# Fitting a minibinder to a bacterial four-helix bundle

How does a small protein grip a surface where oily side chains lie among charges and exposed backbone? Covering hydrocarbon is generally favorable, but a polar group that loses its water needs a new partner. The target here, a bacterial four-helix bundle protein, poses this problem to a helical binder of 68 residues.

Target sequence: MSEIQESNSIIVTKSYSFAIDVVMLYKKLVEQKEFILSKQLLRCGTSIGANVNEAISAESKKDFVHKLGIALKEARETVYWLKLLKDSNYLIQDAFEMNISKCSELIKILSSIILTTKQRYSIN

Starting binder: NSADLDPGEKRRLRARLQRLQSRAIVIYVELANEAASKDSDDREIARLFEALFATLDQAWAVADILNA

Every structure and effect below is computed, and none has been confirmed by experiment. Each mutant is compared with the reference, the best design up to that point.

## Binder helix 1 and the surface around target I56 and F64

Is the Q18R/S22A mutant expected to bind the target worse than the starting design?

Result: No, far better, and it becomes the reference. Neither helix 1 position keeps a steady contact with the target, before or after. Elsewhere, binder L17, Y28 and L52 gain contacts with target E59, L110 and I113, respectively, while binder V29, L31 and A32 each lose one. These exchanges do not clearly explain the gain. Alanine favors helices and may steady this one, but neither mutation can be credited separately.

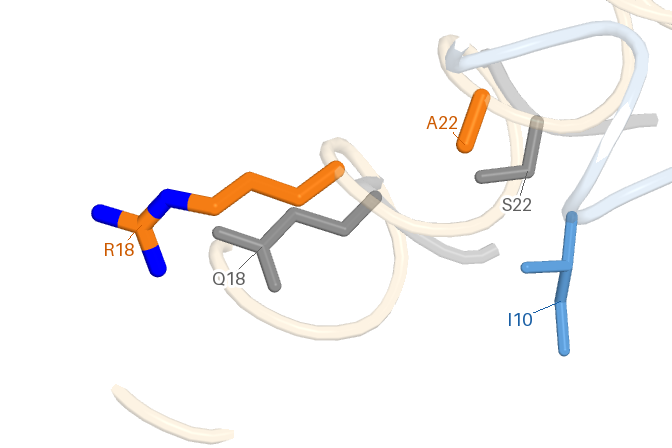
Q18R and S22A are shown with target I10, with old side chains in gray, new ones in orange and target residues in blue. These views use one predicted model apiece and draw its polar contacts as dashes; only those that persist from model to model count as bonds in the text.

Is predicted binding preserved, improved or reduced following Q21L and I25L together?

Result: Reduced, so the reference stands. Binder Q21 packs against target I56 and hydrogen-bonds to the backbone of S57. Leucine cannot make that bond and instead touches target I56, A58 and F64, while binder position 25 adds target I11, F64 and I113 to its I56 contact. The binder shifts, and its Y28 leaves target V52 and L110. The new nonpolar contacts apparently do not repay these losses.

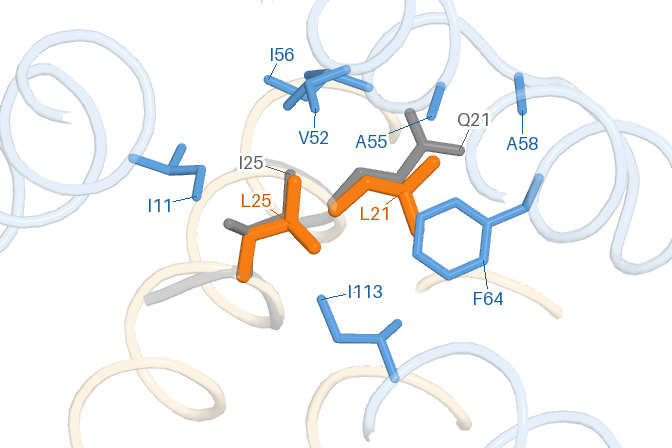
Q21L and I25L are shown with target I11, V52, A55, I56, A58, F64 and I113, the old binder overlaid on the new pose.

Does L56I compromise modelled recognition of the target?

Result: Yes, severely, and the mutation is dropped. Binder L56, on helix 2, rests against target F64, whereas the mutant cannot be placed reliably on the target. Isoleucine is the same size but branches closer to the backbone, which suggests that shape matters here.

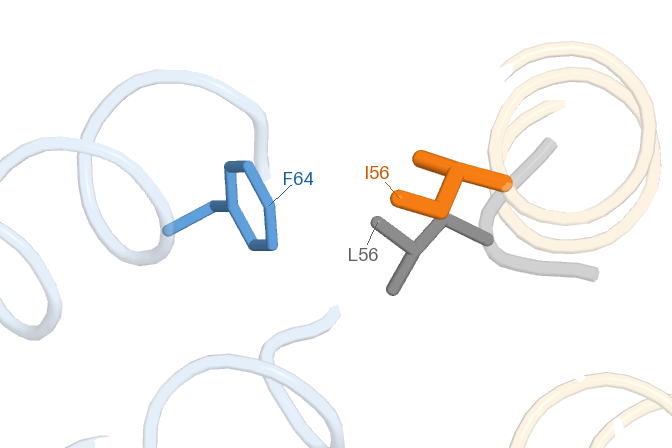
L56I is shown with target F64.

Would you expect I25L alone to be affinity-enhancing, affinity-reducing or neutral?

Result: Affinity-enhancing in the prediction, and it joins the reference. Binder position 25 keeps its contact with target I56 and now reaches loop residues I11 and T13, perhaps because leucine carries its branch farther out. Binder V29, L31 and N33 also gain contacts, while L17, Y28 and A35 each lose one. The comparison points to Q21L as the liability in the earlier pair.

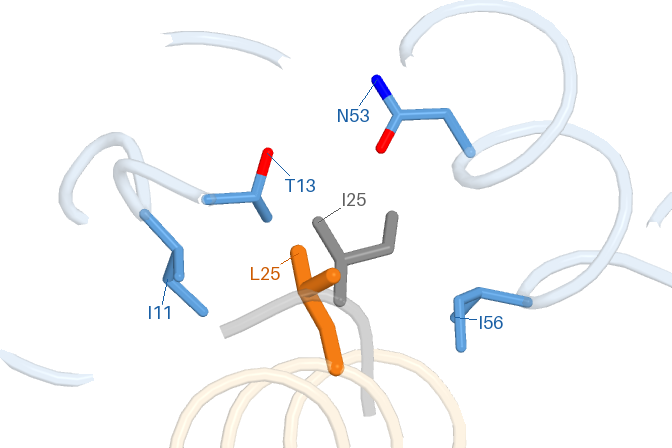
I25L is shown with target I11, T13, N53 and I56.

## The target loop at A58 to S60 and the length of binder helix 1

Does W60E weaken the predicted interaction between binder and target?

Result: Yes, greatly, so W60 stays. This helix 2 tryptophan hydrogen-bonds to the backbone of target A58 and lies against E59, S60, K61, F64 and Y121. With glutamate, no dependable binding arrangement emerges. Glutamate lacks both the broad ring and its NH donor, and may also be repelled by target E59.

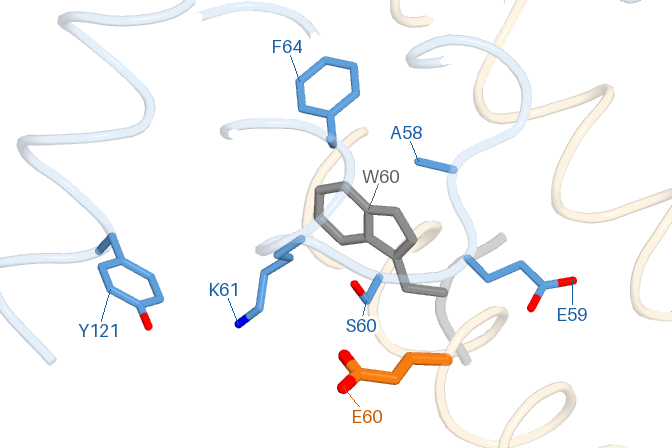
W60E is shown with target A58, E59, S60, K61, F64 and Y121.

Is the A32F mutant expected to bind the target worse?

Result: No, about equally, and the reference keeps alanine. Binder A32, on helix 1, only grazes target K14 and I109, while phenylalanine reaches K102, L106 and I109. Binder L17 and Y28 gain contacts too, but V29, L31 and N33 lose some, so the changes may cancel.

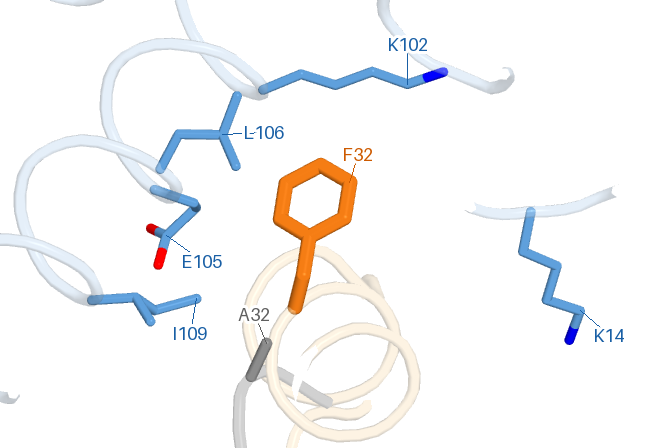
A32F is shown with target K14, K102, E105, L106 and I109.

Is computed binding preserved, improved or reduced following A36W and W60Y together?

Result: Sharply reduced, and neither is kept. In the reference, binder A36 touches target E105 and binder W60 bonds to the backbone of target A58. The mutant has no trustworthy placement. Tyrosine may not reproduce tryptophan's geometry, or the new bulk at position 36 may crowd the target, and this pair cannot separate the two.

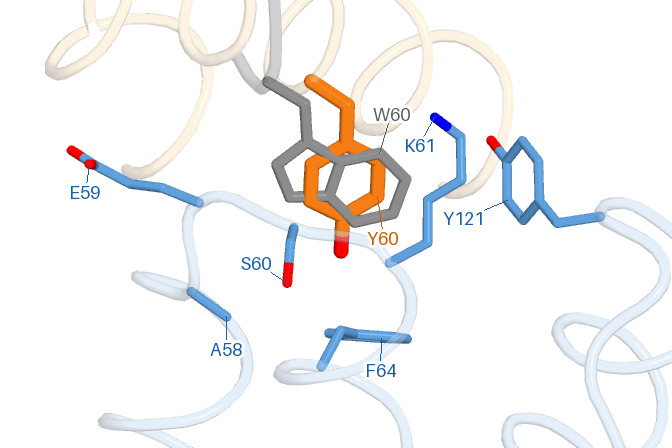
W60Y is shown with target A58, E59, S60, K61, F64 and Y121.

Does A24M compromise predicted recognition of the target?

Result: Yes, badly, and A24 remains. Both alanine and methionine at this helix 1 position touch target I56. Binder A32 gains target K14, but binder L31 loses target I113, and the salt bridge from binder E50 to target R120 breaks. Such distant changes suggest that the longer side chain disturbs how the helices sit.

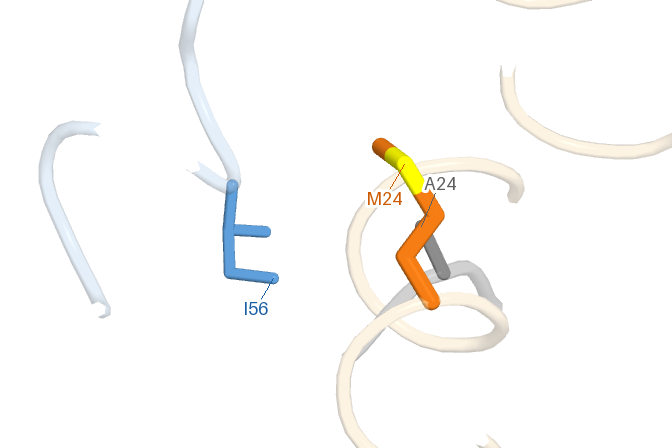
A24M is shown with target I56.

How would you classify A35I: affinity-enhancing, affinity-reducing or neutral?

Result: Affinity-enhancing as modelled, and it enters the reference. Binder A35, on helix 1, hardly reaches target I109. Isoleucine packs against target K108, I109, S112 and I113, and a backbone hydrogen bond links it to K108. It seems to fill spare room along the target helix. The salt bridge from binder E50 to target R120 disappears here too, so that loss alone is unlikely to explain A24M.

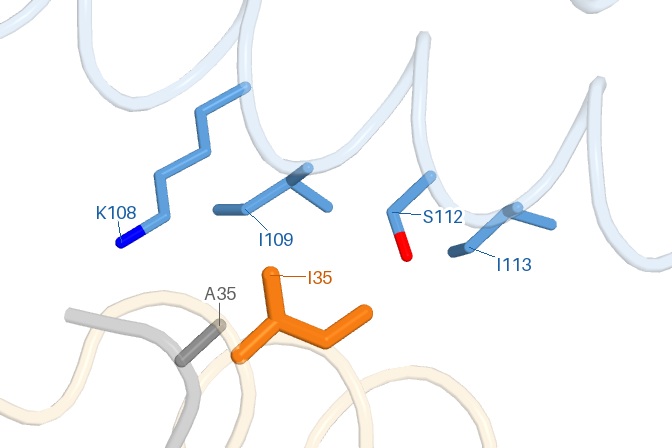
A35I is shown with target K108, I109, S112 and I113.

## The polar surface at target S57 and E59

Does Q21R weaken the computed interaction?

Result: No, it is essentially unaffected, and Q21 is retained. Arginine keeps glutamine's packing against target S57 and the hydrogen bond to its backbone, and adds contact with target I56. Both side chains can donate a hydrogen bond, which may be what sets them apart from leucine.

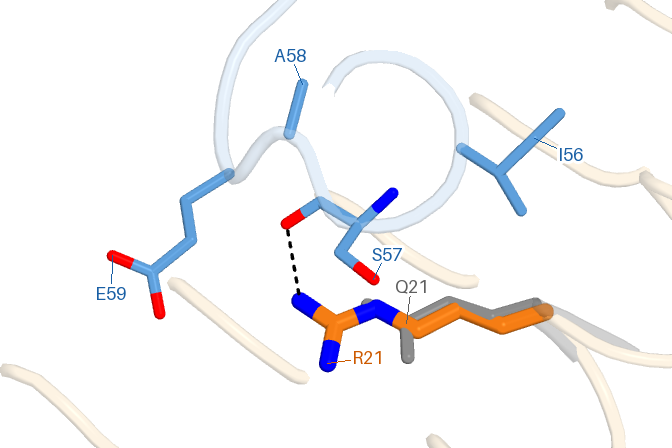
Q21R is shown with target I56, S57, A58 and E59.

Is the N67K mutant predicted to bind the target worse?

Result: No, about equally, leaving the reference unchanged. Binder N67, at the end of helix 2, hydrogen-bonds to target E59, which lysine only brushes despite its opposite charge. The bond probably contributes little, perhaps because water competes for it.

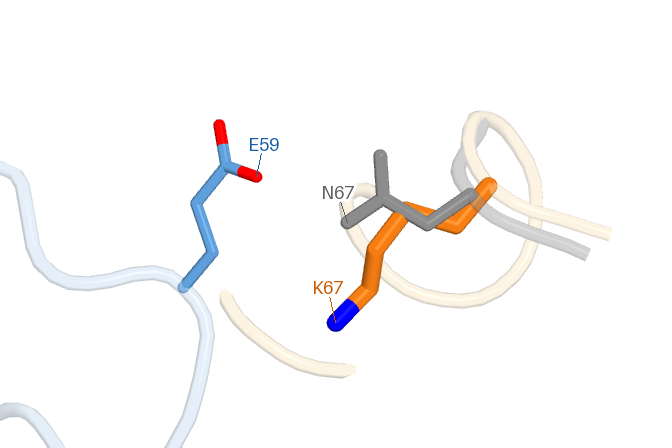
N67K is shown with target E59.

Is modelled binding preserved, improved or reduced following D64K?

Result: Preserved, and the mutation is not carried forward. Binder D64, on helix 2, makes only glancing contact with target E59. Reversing its charge looks attractive on paper, but lysine finds no lasting partner on the target.

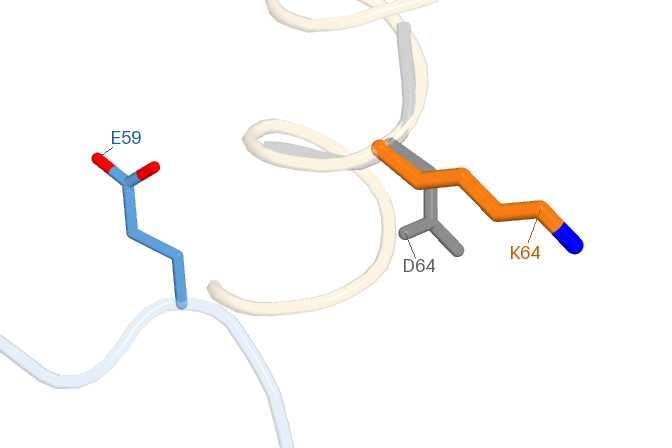
D64K is shown with target E59.

## The target's last helix and the loop around its I11

Does F53N compromise predicted recognition of the target?

Result: Yes, recognition is compromised, so F53 stays. This helix 2 ring lies across target T116, T117, R120 and Y121. Asparagine keeps the last two and hydrogen-bonds to Y121, but loses both threonines. Binder F49 meanwhile trades target I113 for T117 and R120. The new bond seems a poor substitute for broad packing.

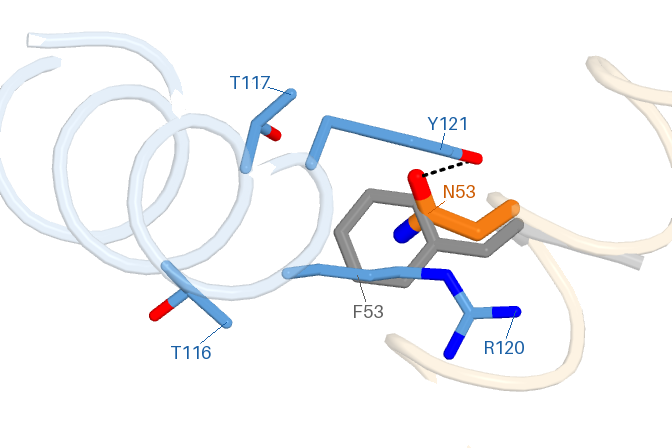
F53N is shown with target T116, T117, R120 and Y121.

Should L25R be expected to enhance affinity, reduce it or be neutral?

Result: Neutral in the prediction, and the reference keeps leucine. In this reference, binder L25 packs only against target I56. Arginine preserves that contact and hydrogen-bonds to target N53 and the backbone of I11. Those bonds may just repay the cost of taking water from its charged tip.

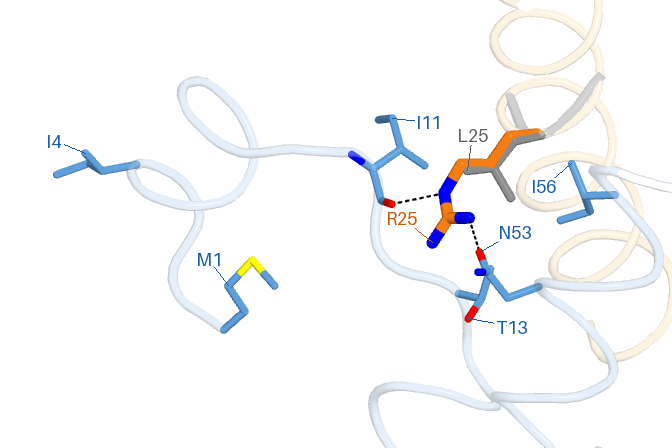
L25R is shown with target M1, I4, I11, T13, N53 and I56.

Do F53Q and W60T together weaken the modelled interaction?

Result: Yes, drastically, and both are discarded. Binder F53 and W60 together cover target T116, T117, R120, Y121, F64 and the stretch from A58 to K61. With smaller polar replacements, no convincing complex is predicted. This agrees with the single mutants at both positions, though each mutation's share is unknown.

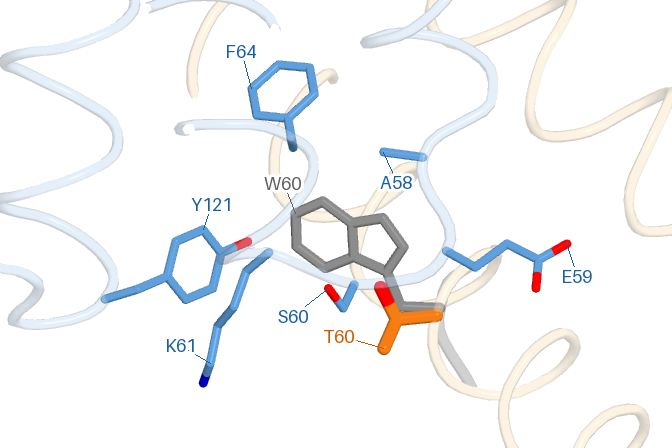
W60T is shown with target A58, E59, S60, K61, F64 and Y121, the mutant overlaid on the reference pose.

Is the A32W mutant expected to bind the target worse?

Result: Yes, far worse, so A32 stays. Alanine here touches target I109, and tryptophan adds K14 and L106. However, binder I35 loses its backbone hydrogen bond to target K108 and its contact with S112, and binder V29 leaves target I11. The large ring may displace its neighbors. Phenylalanine is tolerated, but it is smaller and its test precedes A35I.

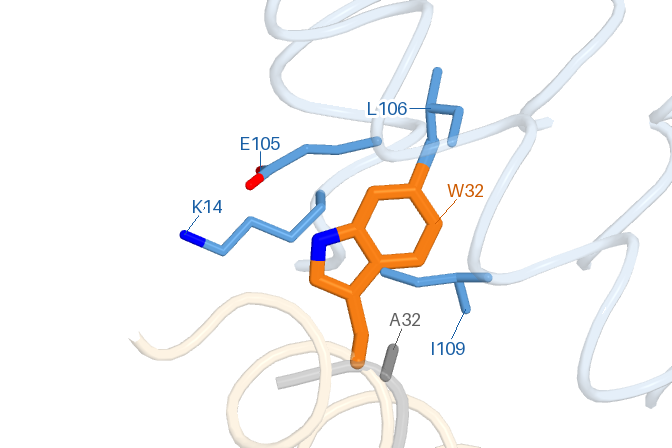
A32W is shown with target K14, E105, L106 and I109.

## The whole interface

The best design carries Q18R, S22A, I25L and A35I, and is predicted to bind far better than the start.

Final binder: NSADLDPGEKRRLRARLRRLQARALVIYVELANEIASKDSDDREIARLFEALFATLDQAWAVADILNA

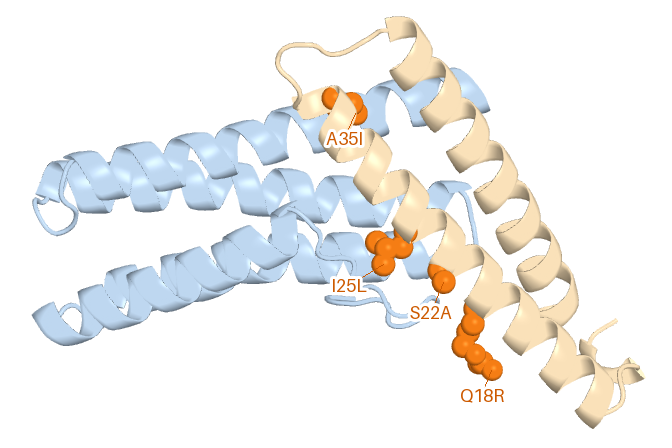
The final complex shows the target in pale blue and the binder in pale orange, with side chains that differ from the start as orange spheres.

What does this target want from a binder? On helix 1, the predictions favor leucine or arginine at position 25 against target I56, isoleucine at 35 against target I109 and I113, and a hydrogen-bond donor at 21 for the backbone of target S57. They also favor binder R18 and A22 as a pair. On helix 2, they favor phenylalanine at 53 over the target's last helix, leucine at 56 against target F64, and tryptophan at 60 along the target loop. Binder Y28, F49 and D57 also line the interface, but no mutant tests them.

The predictions argue against methionine at binder position 24, tryptophan at 32, isoleucine at 56 and smaller polar replacements for F53 or W60, and show no benefit from lysine at 64 or 67. Overall, they favor nonpolar side chains shaped to the available space over simply adding bulk or contacts.